Side-chain swaps in a nanobody against a bacterial STAS-like domain

The nanobody covers a surface of the target, a bacterial STAS-like domain-containing protein, where two helical segments meet loops and strands. Exposed phenylalanines lie there among asparagines, serines and charged residues. All structures and binding effects described here are predicted by computation, and none is measured.

Target sequence: MTQSRVSVAKDFSKYPAGRFIADGPASGEEFRERFLLPALRNNNSLIIELDGTRGYGSSFLEEAFGGAVREGFGPDFVRESIELVTDDESLKEEIYDYIDHGANPE

Starting nanobody: DVQLVESGGGLVQPGGSLRLSCAASGFTSSRNMLSWFRQAPGKEREFIGAIYSDGDRAYYAVSEKGRFTISRDNSKNTLYLQMNSLRPEDTAVYYCAARELPDDGEGGITPGYWGQGTLVTVSS

Folding the sequences together gives this model.
């Protein structure tokens, strides 16, 4: 049993940006591939510290979190595998909405 | 401690069917989630689907095409995977996995558990 933790600002980027790896560094796809998918594939829980960045674009968040659903992990499994740590409750709600609609992002 | 024991694996011809079972014990929470994963040689472990102890239906990987059905018998604490129309590409070790869930909904991380796996071989 392993509890994993990642700080977006400290362990990934203070400037998360873009949807895909092809868009440049620190994309939602890159975060998903480096941190989120490994945890999901191993049935591990992941604590994600969200504060300390210069902000989050919707494309970044949707690809990281909604994209995990599209990788085959149903929304409930993704929700129950992460804990979001931030002072911004609206950011949590936005991320959960992307997870819930990951199979049909509109 | 939660313990998970898979059974039902074996050799099956393409187009055949197989039913896997996972006996679960040792839960300390009233809520839990049981899941099926598989791992083919040399590949990443792949999620198949999950079912909650208090839910009325299974949830499947987005890529699942309806050949597999997950069910659960809470009276026997047993998880099932019915696999139909099997293909050689379904050859893998199939794992049962579990997670206990918090009762009060507080954001907490719960430990995950794995069974030892059961081998399914689809071959002529």
């Amino acid at each position: 049993m392993t509890q994993s933790r990642v700080s977006v600002a400290k362990d990934f980027s203070k400037y998360p940006a873009g949807r895909f790896i092809a868009d440049g560094p620190a994309s939602g796809e890159e975060f998903r591939e480096r941190f989120l998918l490994p945890a999901l594939r191993n049935n591990n829980s992941l604590i994600i510290e969200l504060d300390g960045t210069r902000g989050y674009g919707s494309s970044f968040l949707e690809e990281a979190f909604g994209g995990a659903v599209r990788e085959g992990f149903g929304p409930d499994f993704v929700r129950e595998s992460i804990e979001l740590v931030t002072d911004d409750e609206s950011l949590k709600e936005e991320i959960y909405d992307y997870i819930d609609h990951g199979a049909n992002p509109e | 401690d939660v313990q998970l024991v898979e059974s039902g694996g074996g050799l099956v011809q393409p187009g055949g069917s197989l039913r896997l079972s996972c006996a679960a014990s040792g839960f300390t929470s009233s809520r839990n989630m049981l899941s099926w994963f598989r791992q083919a040689p040399g590949k990443e472990r792949e999620f198949i689907g999950a079912i909650y102890s208090d839910g009325d239906r299974a949830y499947y990987a987005v890529s699942e095409k309806g050949r597999f059905t997950i069910s659960r018998d809470n009276s026997k604490n047993t998880l099932y995977l019915q696999m139909n129309s099997l293909r050689p590409e379904d050859t893998a070790v199939y794992y049962c996995a579990a997670r206990e869930l918090p009762d009060d909904g507080e954001g907490g991380i719960t430990p995950g558990y794995w069974g030892q796996g059961t081998l399914v071989t689809v071959s002529s």

Numbering is sequential along each chain, without an antibody scheme, and residues belong to the binder unless marked as the target's. At the start, M33 in CDR1 and framework residues F37 and F47 surround target F77. In CDR2, Y52 and Y59 rest against target E80 and D76, respectively, while CDR3 hydrogen bonds to target N43, S45, E80 and S81. Each trial is built on and compared with the template, the best design so far.

Trial 1 makes the CDR3 swap G108A, which is expected to hurt. G108 only grazes target E83, and the variant cannot be placed reliably, so contacts explain little. The loop may need the backbone freedom of glycine.

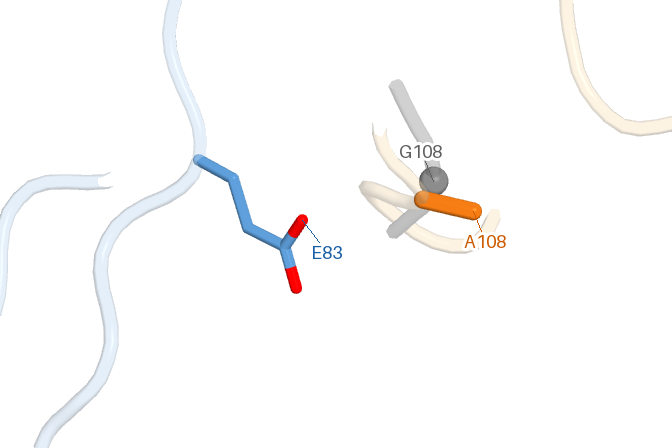
G108A is shown near target E83, with the old side chain gray, the new one orange and the target blue. Only one of the repeated predictions is pictured each time, with dashes for its possible hydrogen bonds; some don't hold up in repeat predictions, and the text doesn't count them.

In trial 2, R99H/I109S is predicted to be deleterious. In CDR3, R99 hydrogen bonds to target N43, E80 and S81, while I109 lies against target Q3, S45, L46 and I47. No dependable pose emerges. Histidine may lack the reach of arginine, although the swaps are not tested separately.

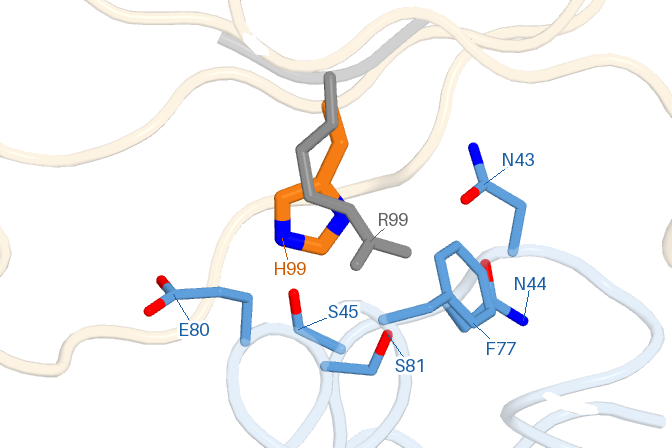
R99H is shown with target N43, E80 and S81.

Trial 3, Y52F/G107R/I109L/G112A, is also expected to hurt. It removes a hydroxyl beside target E80, reshapes the side chain on target I47 and replaces CDR3 glycines that skim target E83 and N43. Lost loop flexibility could contribute, but the variant's placement is uncertain.

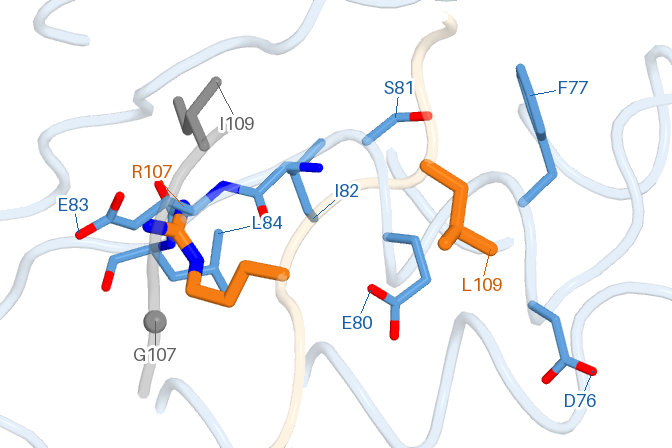
I109L and G107R are overlaid on the template pose near target E80, I82 and E83.

Trial 4 introduces D56S/D103R/E106K/I109A and is predicted to be beneficial. Position 56 in CDR2 and position 103 in CDR3 have no stable contact before or after, K106 now brushes target E80, and A109 keeps only the packing on target I47. Y52 gains a hydrogen bond to target E80, and the Y113 backbone gains one to target N43. A less negative binder may suit this partly acidic surface, but no single swap can be credited. This variant becomes the template.

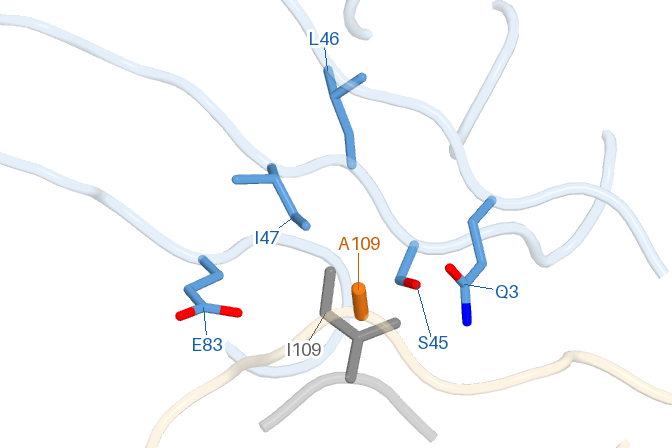
I109A is shown with target Q3, S45, L46 and I47.

Y113D, in trial 5, is expected to hurt. This CDR3 residue bonds to target N43 through its backbone, which aspartate could also do, yet the variant has no clear pose. The contact alone does not explain the result.

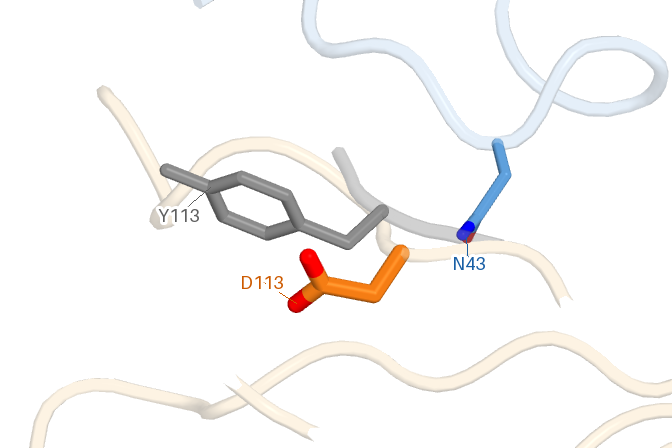
Y113D is shown beside target N43.

In trial 6, K106S/T110G is predicted to be neutral, and the template stays. Residue 106 trades a glancing contact with target E80 for one with target Y96. G110 retains the backbone hydrogen bond to target S45, suggesting that this bond does not need the threonine side chain.

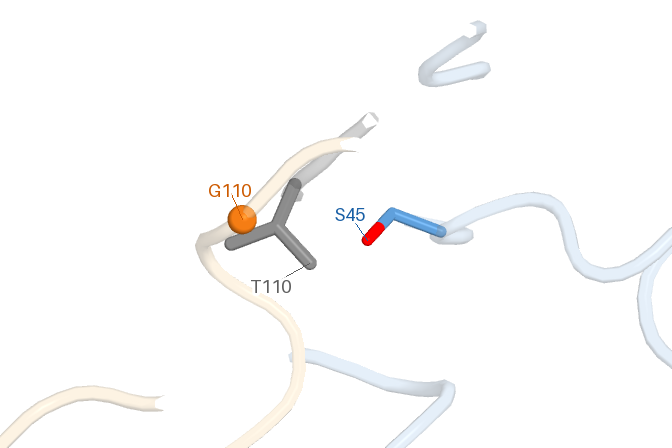
T110G is shown beside target S45.

Trial 7 combines M33K/A98E/G108Y/P111I and is expected to hurt greatly. In the template, M33 contacts target F77 and E80, the A98 and G108 backbones bond to target N43 and S45, respectively, and P111 has no lasting contact. The variant cannot be positioned with confidence. Charge beside an aromatic cluster and bulk in a close-fitting loop are both plausible causes.

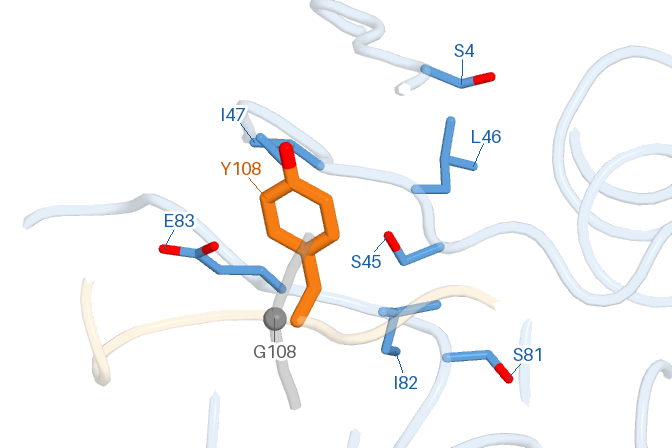
G108Y is overlaid on the template pose near target S45, I47 and E83.

M33N/A98T/R99N/G105F, in trial 8, is predicted to be strongly deleterious. The swaps alter residues that cover target F77, bond to target N43 and S81, and graze target E80. Asparagine may be too polar at 33 and too short at 99, but the pose is unresolved and the effects cannot be separated.

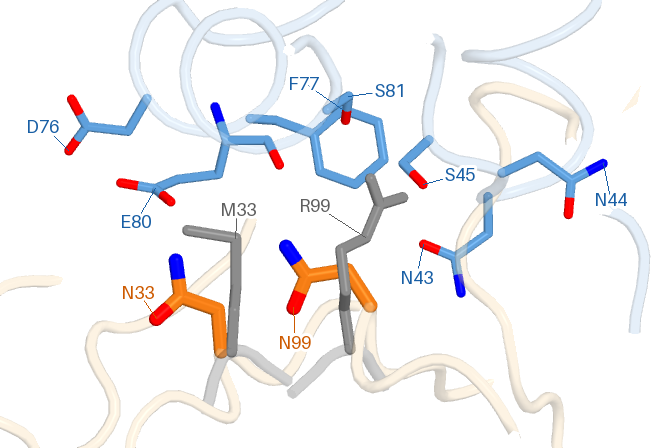
R99N and M33N are overlaid on the template pose near target N43, F77 and S81.

Trial 9 tests R99W alone, and it is expected to hurt severely. R99 hydrogen bonds to the backbone and side chain of target N43 and to target S81, whereas the variant has no reliable pose. A rigid indole with a single donor probably cannot replace a flexible arginine that serves several acceptors at once.

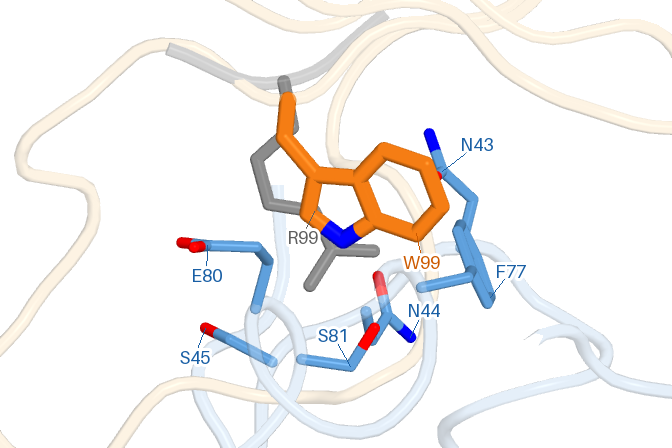
R99W is overlaid on the template pose near target N43, E80 and S81.

In trial 10, Y52N/G112L is predicted to be highly deleterious. Y52 lies against target D76 and E80 and bonds to the latter, while G112 lightly touches target N43. The new contacts are uncertain. Leucine may crowd the end of CDR3, or asparagine may fit poorly at 52.

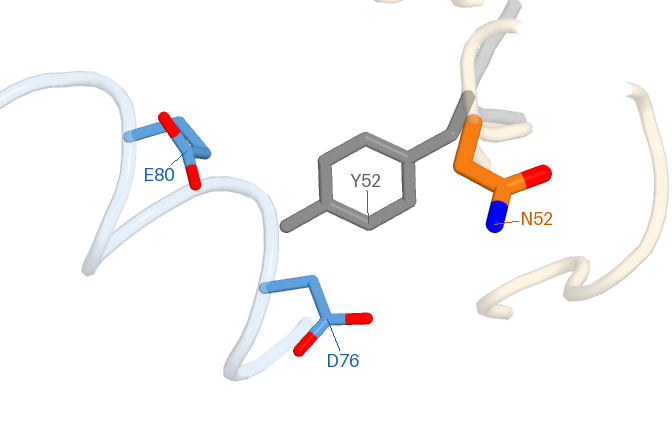
Y52N is overlaid on the template pose beside target D76 and E80.

The single swap M33A, in trial 11, is expected to hurt greatly. Methionine reaches target F77 and E80, and with alanine no convincing complex is found. A long nonpolar side chain probably completes the enclosure of the target's ring, where a methyl group would leave a gap.

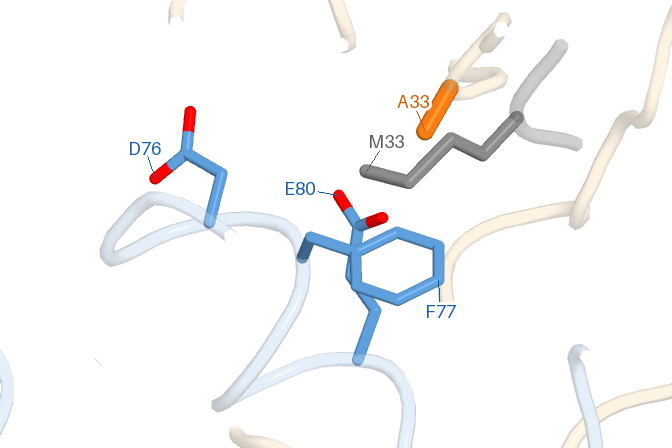
M33A is shown with target D76, F77 and E80.

Trial 12, S35V/R99Y/G112L/Y113Q, is predicted to be strongly deleterious. S35 in CDR1 sits at the fringe of target F77, and the other original residues all meet target N43. The variant's placement is unclear. Losing the R99 hydrogen bonds is a likely contributor, given trial 9, though the other swaps may add to it.

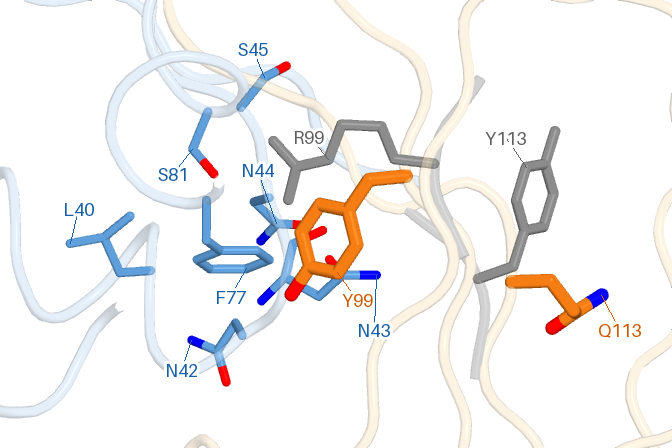
R99Y and Y113Q are overlaid on the template pose near target N42, N43 and S81.

In trial 13, S35R/Y52W/T110I/P111G is expected to hurt severely. Larger side chains replace S35 near target F77 and Y52 on target D76 and E80, and CDR3 changes at and beside the T110 backbone bond to target S45. Crowding is possible, but there is no trustworthy pose to confirm it.

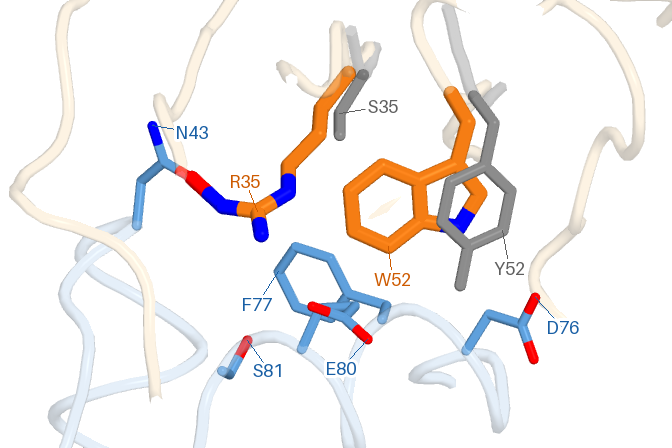
Y52W and S35R are shown with target D76, F77 and E80.

Y59P/T110N, in trial 14, is expected to help. P59 gives up the tyrosine's contact with target D76, while N110 preserves the backbone bond to target S45. Y60 now settles against target F73 and G74, and F37 against target R41, although V62 leaves target A103 and R99 loses its bond to the target N43 backbone. The framework may sit more favorably as a result. Both swaps enter the template.

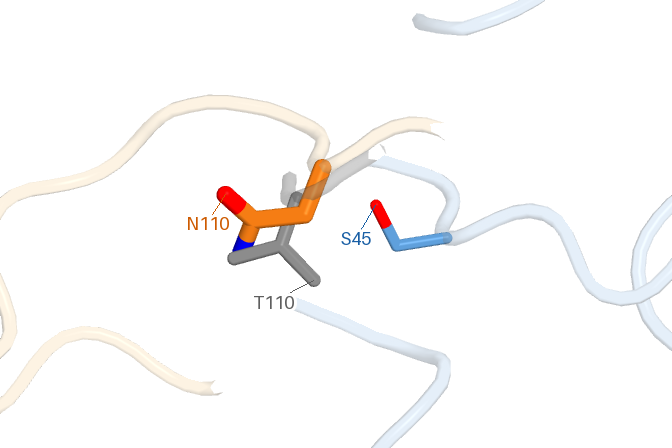
T110N is shown beside target S45.

Trial 15 makes A98G/R99D, which is predicted to be highly deleterious. The A98 backbone bonds to target N43, and R99 to target N43, S81 and the E80 backbone. The variant lacks a settled pose. A short carboxylate cannot donate hydrogen bonds as arginine does, which may account for the loss, and glycine could also loosen the loop.

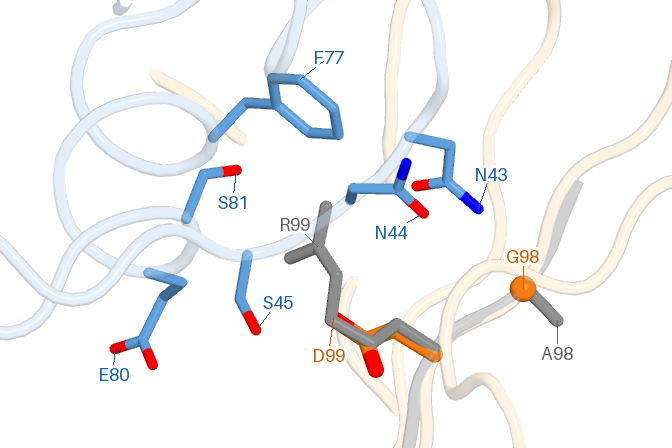
R99D and A98G are overlaid on the template pose near target N43, E80 and S81.

In trial 16, Y52V is predicted to be beneficial. Tyrosine contacts target D76 and E80 and bonds to the target D76 backbone, whereas valine scarcely reaches target E80. A50 now meets target F77, while F37 and E44 lose packing on target R41, and Y60 on target F73. The smaller residue may let CDR2 approach target F77 more closely. V52 is carried forward.

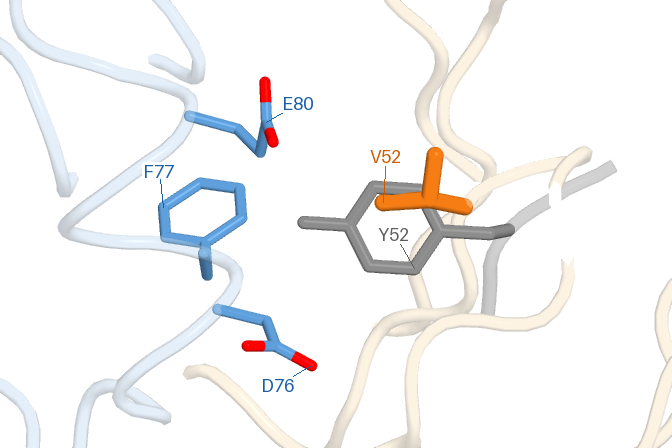
Y52V is shown with target D76, F77 and E80.

A50Y, in trial 17, is expected to hurt greatly. The CDR2 tyrosine keeps alanine's contact with target F77, adds packing on target D76 and bonds to that residue's backbone. Further contacts appear elsewhere, including a backbone bond between G108 and target I82. These gains do not explain the outcome, though the large ring may strain the fit.

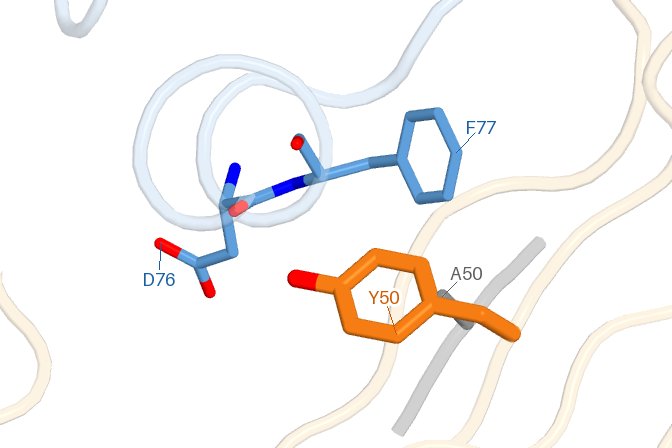
A50Y is shown with target D76 and F77.

Trial 18, P59V/A109P, is predicted to be strongly deleterious. V59 contacts target D76 where proline has no steady partner, and P109 keeps faint contacts with target S45 and I47 but not Q3. V62 gains packing on target V69 and W114 a bond to the target N42 backbone, but A50 leaves target F77. That loss may matter more than the gains, and proline could also constrain CDR3.

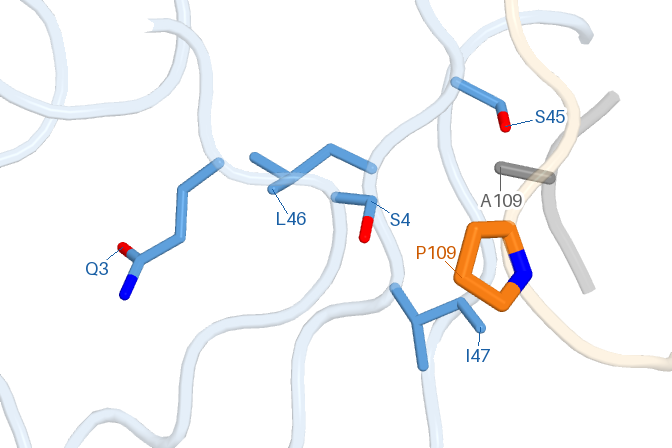
A109P is shown with target Q3, S45 and I47.

Trial 19 restores the original tyrosine with P59Y and is expected to hurt severely. Y59 spreads over target G74, P75 and D76, and R99 and W114 gain hydrogen bonds to target S45 and N42, respectively. A50 again loses target F77. This isolated swap supports proline in the present template, perhaps because tyrosine, like valine, props CDR2 away from the target's ring.

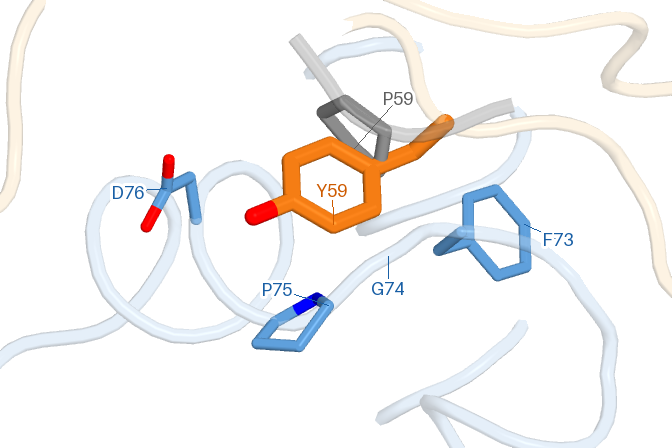
P59Y is shown with target F73, G74, P75 and D76.

The best design is that of trial 16, carrying Y52V/D56S/Y59P/D103R/E106K/I109A/T110N. It is predicted to be far better than the start, with moderate confidence in the modelled interface.

Final nanobody: DVQLVESGGGLVQPGGSLRLSCAASGFTSSRNMLSWFRQAPGKEREFIGAIVSDGSRAPYAVSEKGRFTISRDNSKNTLYLQMNSLRPEDTAVYYCAARELPRDGKGGANPGYWGQGTLVTVSS

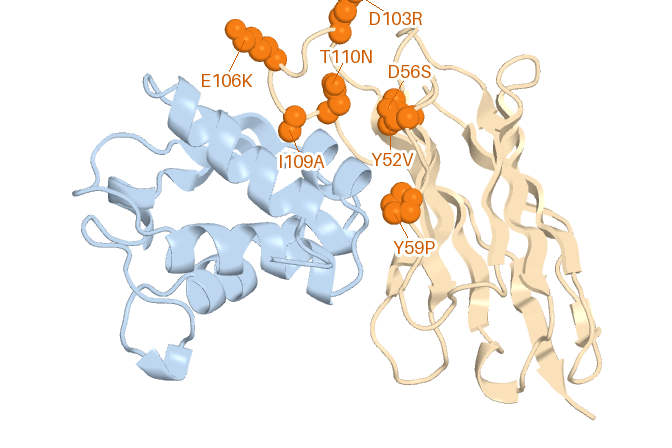
The final complex shows the target in pale blue and the binder in pale orange, with side chains that differ from the start as orange spheres.

The predictions favor a binder that encloses target F77 in nonpolar side chains and supplies hydrogen bonds around target N43 and S81. M33, F37, F47 and A50 form the enclosure, with long methionine preferred to alanine at 33 and small alanine to tyrosine at 50. Arginine at 99 serves the polar site, and every variant lacking it fares worse. The backbones of A98 and N110 hold target N43 and S45, respectively, and the latter bond persists with threonine, glycine or asparagine. Residues never varied here also take part: R31 and E44 form salt bridges with target E80 and R41, and W114 rests on target N42 and N43.

In CDR2, the predictions prefer compact V52 and P59 to the original tyrosines, even though the tyrosines touch more of the target. Fewer acidic loop residues may also help, although those swaps are tested only as a group. The changes to avoid are replacing R99, shortening M33, adding bulk at 50 and removing P59, along with replacing G108 and, less certainly, G112.